A lone histidine, next to a proline in a loop, stands out on a patch of bacterial hemagglutinin otherwise crowded with lysines. This patch was the target of an 86-residue helical minibinder.

Target sequence: MYQFFELEFGKSLKKKSAKTKIQYDGQSIYKVANKTDNPHLKKGDGYYLDALHGDHIEVINKRGNVKAVLNLDGTLNEKKTEEALKQGRKVKGWK

Starting binder: MSLEELINEAFKRIKNKESKKDLIKIASLVSKIIKKMEGSKKDILTLKMLLQDLRYDIEDFDEEMYKQDLKFIKETLKRYSKKLNQ

A model of the two together, with the target as the first chain:
């Protein structure tokens, strides 16, 4: 996670985020605490770094459903997003 | 209705929304637009996600959030429309 926050997109997103006590697959979930200009990162969404390779983030909506997978530059990863939507991936306990 | 007509109707309804019923009609219209869209997979996926967010925010009647959803929906439809006219 710290390496992501050193990248241009990650730095900007961190300033609008709050770390939560909730984890998914060993990764801390961060909450978007302020509005962003990215349609995939709304206030109240959560995000976490991929545990396997750390090369993308998964975004969860206020119901805990994964709604988008973003590359580390903030662009939509279309293929991984479609896969996550098909799997119906959900983070339990997300508020 | 054609895709262009549906998009123009969406812009009109977003501008004139007054009630939860109006918001539900906008969500239905966006769903119809998505079914007719071709090409830009990114815009299609973006609208699908925004539609789901909009439906949750309508259910909660969370004005700050559904206004943000509609803003992004409008911006995405504008961007897609420009591609259609090229």

The binder's third helix ran from the target's Glu78 and Glu82, past His40, to Lys62 and Arg63, while its fourth lay against the loop from Lys35 to Lys43. Each trial tested one binder mutation against the parent, the best design so far. All structures and binding effects here were inferred by computation, not observed.

## Trial 1: Asp60 to Pro

Asp60, at the end of the third helix, formed salt bridges with the target's Lys62 and Arg63. Proline was predicted to impair binding, and the complex could not be modelled reliably. Losing the negative charge beside two basic residues was a likely cause.

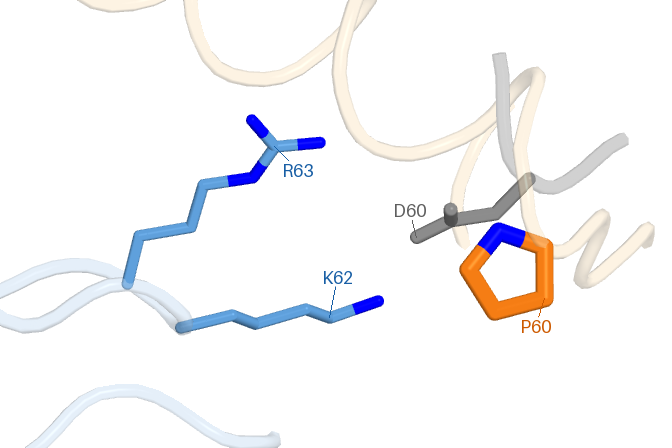
Asp60 to Pro near the target's Lys62 and Arg63, with the old side chain gray, the new one orange and target residues blue. In every panel, a dashed line is a polar contact in that particular model; the description keeps to bonds found in a majority of the models.

## Trial 2: Asp53 to Asn

Midway along that helix, Asp53 paired with the target's Lys42 and Lys67. The variant scored far below the parent, with no dependable binding geometry. Asparagine is nearly the same shape but neutral, suggesting that the charge mattered.

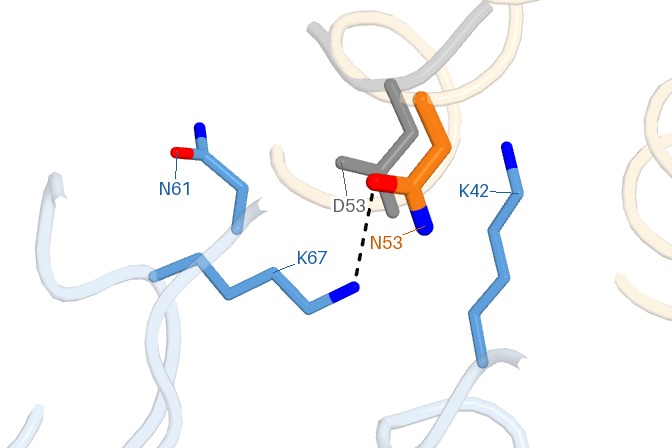
Asp53 to Asn, with the target's Lys42, Asn61 and Lys67.

## Trial 3: Met49 to Tyr

One turn earlier, Met49 rested against the target's His40, Lys67 and Ala68. Tyrosine underperformed in silico and left the binder's placement uncertain. Its rigid ring may have needed more room than was available.

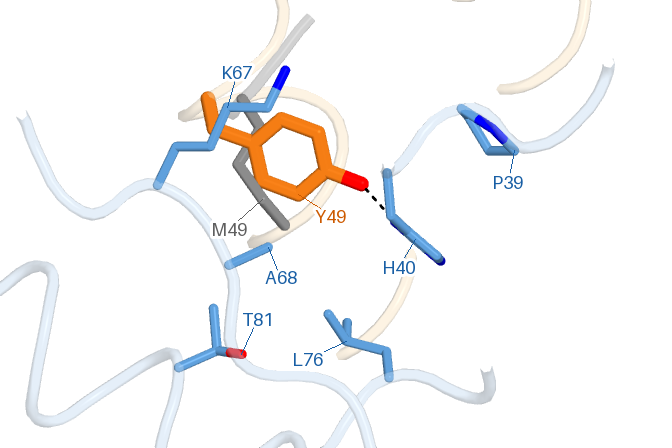
Met49 to Tyr among target residues including His40, Lys67 and Ala68.

## Trial 4: Phe72 to Pro

Phe72, on the fourth helix, covered the target's Asp37, Asn38 and Pro39. This mutation was predicted to diminish binding sharply, and no convincing complex emerged. Proline removes a broad packing surface and may also have distorted the helix.

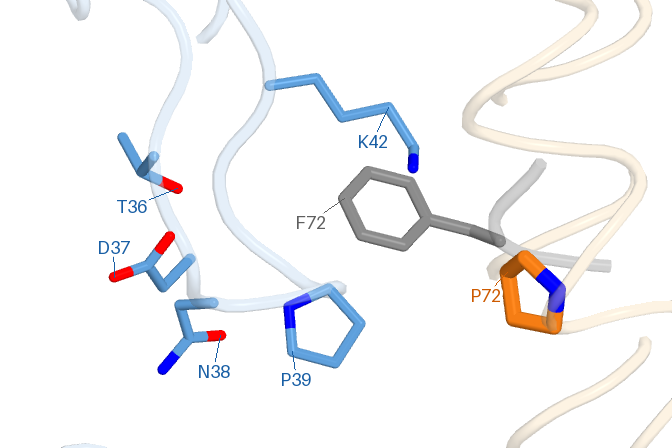
Phe72 to Pro beside the target's Asp37, Asn38 and Pro39.

## Trial 5: Leu50 to Phe

Leu50, on the third helix, only grazed the target's Pro39. Phenylalanine scored below the parent, without a trustworthy docked structure. Crowding was possible, but so faint an original contact explained little.

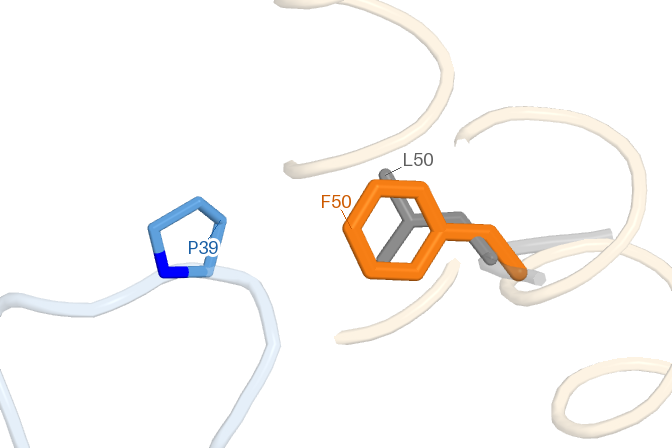
Leu50 to Phe next to the target's Pro39.

## Trial 6: Phe61 to Gly

Phe61 sat in the loop between the third and fourth helices, making no lasting contact with the target. Glycine outperformed it in silico, and this variant became the parent. The new residue also stayed off the target, while the binder's Tyr56 lost a hydrogen bond to the target's Asn65. These contacts did not explain the gain, though a more flexible turn might have helped the helices settle.

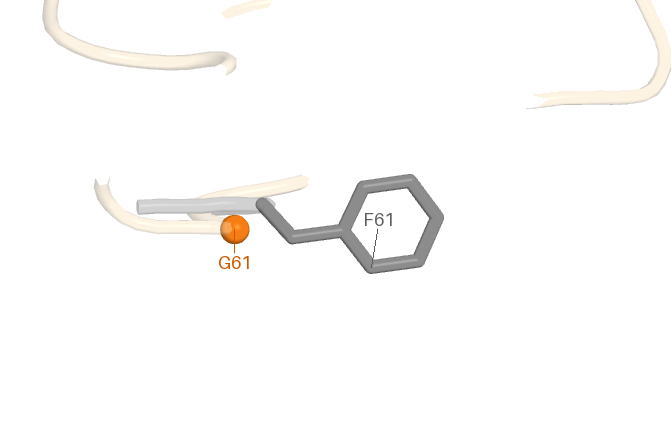
Phe61 to Gly, with no target residue close enough to draw.

## Trial 7: Glu64 to Trp

Early in the fourth helix, Glu64 lay against the target's Lys35 and formed salt bridges with it and Lys43. Tryptophan was predicted to impair binding severely, and the binding mode became unclear. A bulky, neutral ring was probably a poor substitute for an acid between two lysines.

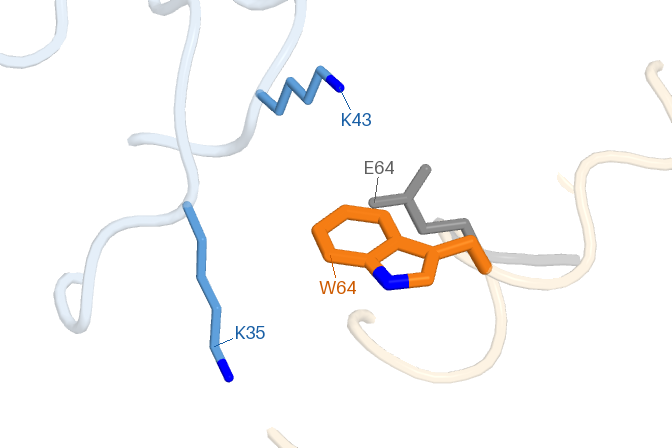
Glu64 to Trp, with the target's Lys35 and Lys43.

## Trial 8: Phe72 to Glu

The parent still had Phe72 over the target's Asp37, Asn38 and Pro39. Glutamate scored far below it and gave no reliable complex. Because glutamate suits a helix, this result and the proline one together pointed to the lost ring. Repulsion from the target's Asp37 may have added to the cost.

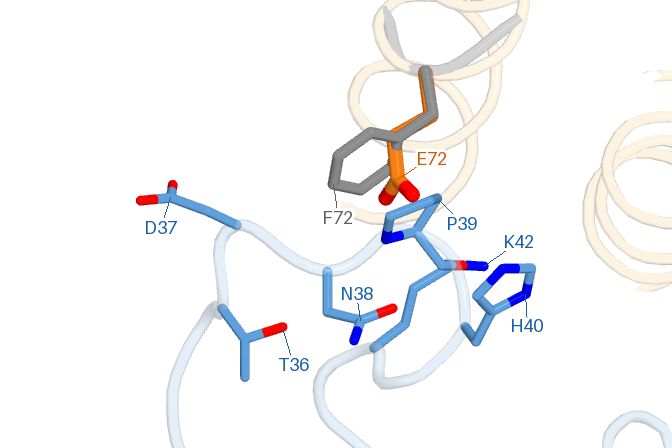
Phe72 to Glu, laid onto the parent's pose, near the target's Asp37, Asn38 and Pro39.

## Trial 9: Glu64 to Lys

This mutation reversed the charge facing the target's Lys35 and Lys43. The variant underperformed in silico. The new lysine sat close to the target's Lys43, replacing attraction with likely repulsion, although the binder's Leu45 gained contact with the target's Thr81. Both substitutions at position 64 suggested a preference for an acid.

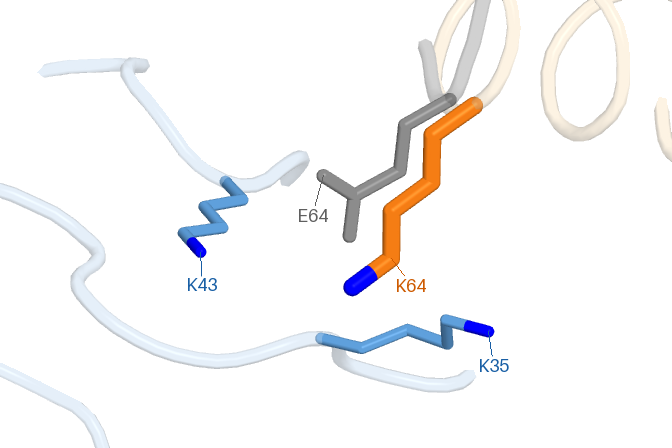
Glu64 to Lys, with the target's Lys35 and Lys43.

## Trial 10: Met65 to Glu

Next along the helix, Met65 leaned on the target's Lys43. Glutamate was predicted to boost binding and was carried forward. It formed a salt bridge with the target's Lys42, which the binder's Gln68 and Phe72 now also touched, and the binder's Leu45 reached the target's Thr81. Meanwhile, the binder's Asp53 and Glu64 lost their bridges to the target's Lys42 and Lys43, respectively. Surrounding Lys42 more closely apparently outweighed those losses.

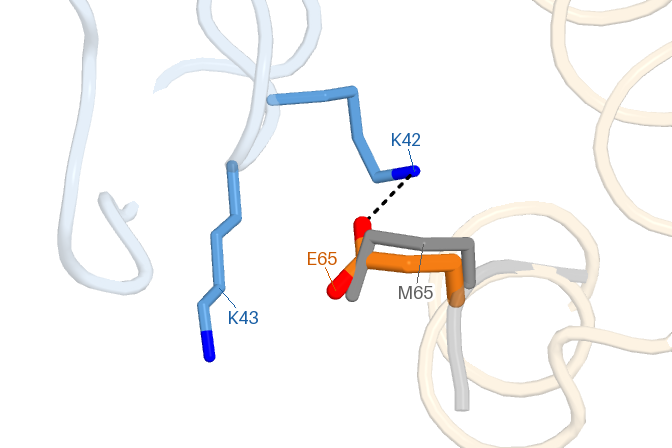
Met65 to Glu near the target's Lys42 and Lys43.

## Trial 11: Glu59 to Val

Glu59, late in the third helix, made a salt bridge with the target's Arg63. With valine, the design scored far below the parent. The short, nonpolar side chain found no steady partner, the binder's Tyr56 left the target's Asn61, and the binder's Asp60 lost its bridge to the target's Lys62. The binder's Gln52 did gain a hydrogen bond to Asn61, but Glu59 seemed to have anchored this end of the helix.

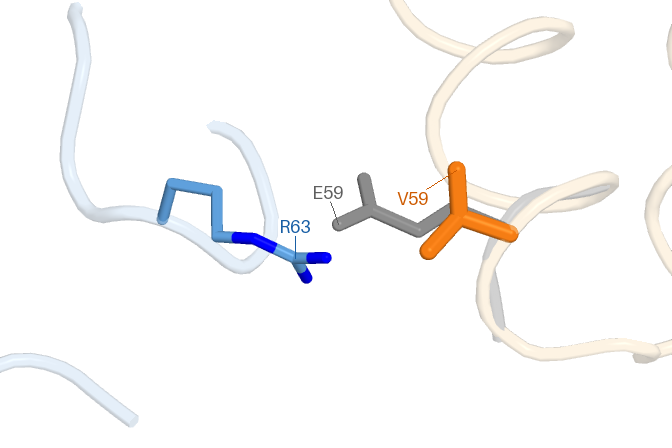
Glu59 to Val beside the target's Arg63.

## Trial 12: Met49 to Gly

In this parent, Met49 contacted the target's His40 and Lys67. Glycine was predicted to improve binding greatly and was kept. It only brushed Lys67, while the binder's Gln52 gained a hydrogen bond to the target's Asn61. Taken with the tyrosine result, this suggested a cramped spot where removing the side chain let the helix seat better.

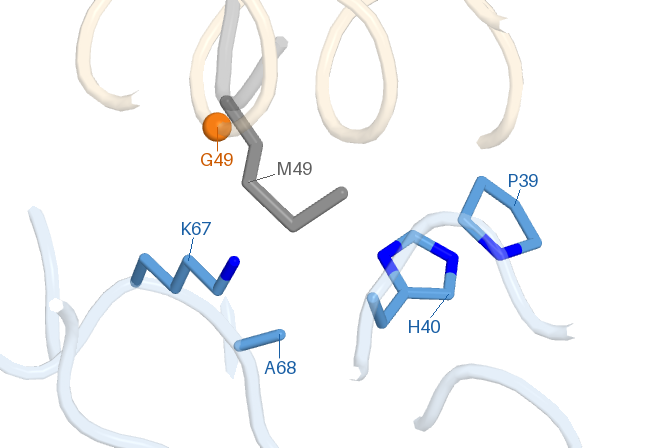
Met49 to Gly, with the target's Pro39, His40, Lys67 and Ala68.

## Trial 13: Asp60 to Tyr

Asp60 lay against the target's Lys62 and bridged to both it and Arg63. Tyrosine was predicted to diminish binding, and it scarcely reached Arg63. The binder's Glu65 picked up a bridge to Lys62 but lost a backbone hydrogen bond with the target's Lys42. The binder's Asp57 also lost its bridge to Lys42, and its Tyr56 left the target's Asn61. As with proline, the missing charge was the likely problem.

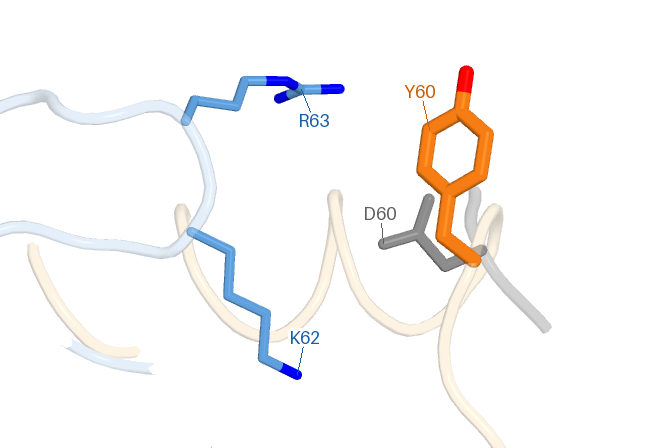
Asp60 to Tyr, with the target's Lys62 and Arg63.

## Trial 14: Gln68 to Tyr

On the fourth helix, Gln68 touched the target's Lys35 and Lys42 and hydrogen-bonded to the backbone of Thr36. Tyrosine underperformed in silico. It kept all those contacts, but the binder's Glu65 lost its backbone hydrogen bond with Lys42, perhaps because the ring nudged the target's loop.

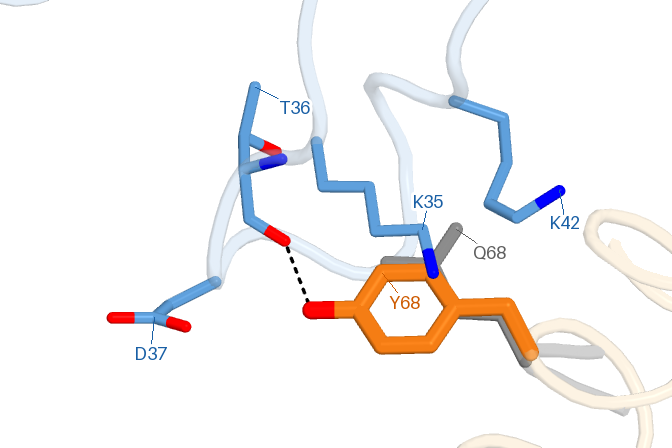
Gln68 to Tyr among the target's Lys35, Thr36, Asp37 and Lys42.

## Trial 15: Lys42 to Pro

The binder's own Lys42, near the start of the third helix, skimmed the target's Leu76 and Glu78. Proline scored about level with the parent and was not kept. It rested against Glu78, and was probably tolerated because proline can fit a helix's first turn.

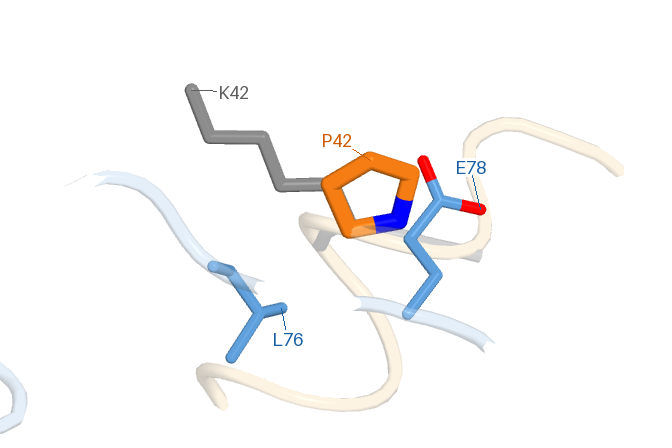
The binder's Lys42 to Pro near the target's Leu76 and Glu78.

## Trial 16: Gln52 to Met

Gln52, on the third helix, hydrogen-bonded to the target's Asn61. Methionine left predicted binding essentially unchanged, so the parent stayed. It lay against the target's Lys67 instead, apparently trading a polar contact for packing of similar worth.

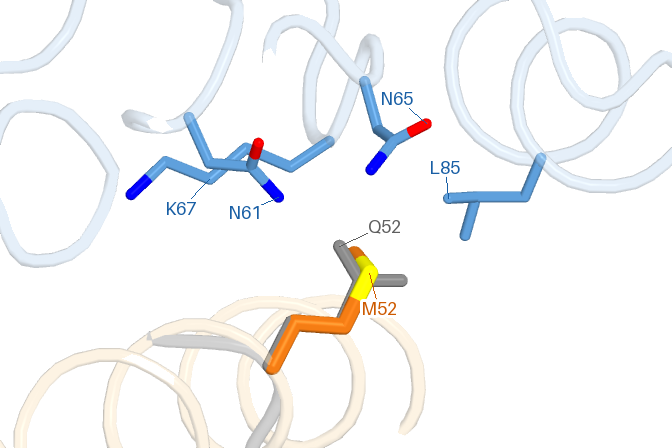
Gln52 to Met, with the target's Asn61, Asn65, Lys67 and Leu85.

## What the target wants

The best design combined Phe61 to Gly, Met65 to Glu and Met49 to Gly. It scored far above the starting binder, and its interface was predicted with confidence.

Final binder: MSLEELINEAFKRIKNKESKKDLIKIASLVSKIIKKMEGSKKDILTLKGLLQDLRYDIEDGDEEEYKQDLKFIKETLKRYSKKLNQ

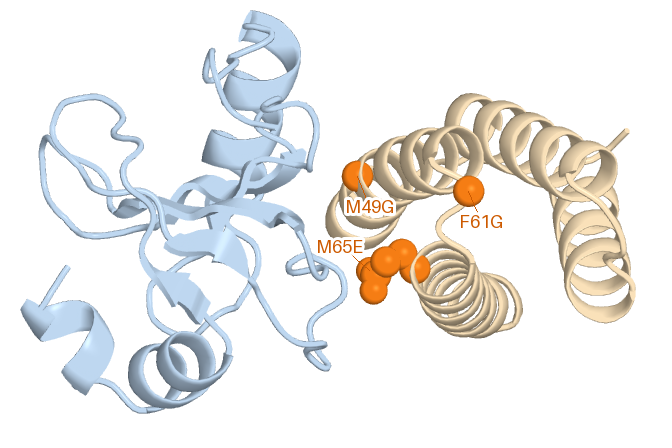
The final complex, with the target pale blue, the binder pale orange and the mutated side chains as orange spheres.

The predictions favored acids facing the target's basic residues: binder Asp53 at Lys67, Glu59 at Arg63, Asp60 at Lys62 and Arg63, Glu64 at Lys35, and Glu65 at Lys42. They also favored keeping the binder's Phe72 ring over the target's Asp37 to Pro39, with glycine at binder position 49 and in the turn at 61. The binder's Lys41, Leu45, Thr46, Tyr56, Asp57 and Asp69 made further contacts but went untested, while its positions 42 and 52 each tolerated a substitution.

The changes to avoid, by these predictions, were neutralizing or reversing the tested acids, replacing Phe72 with proline or glutamate, and adding aromatic bulk at binder positions 49, 50 or 68.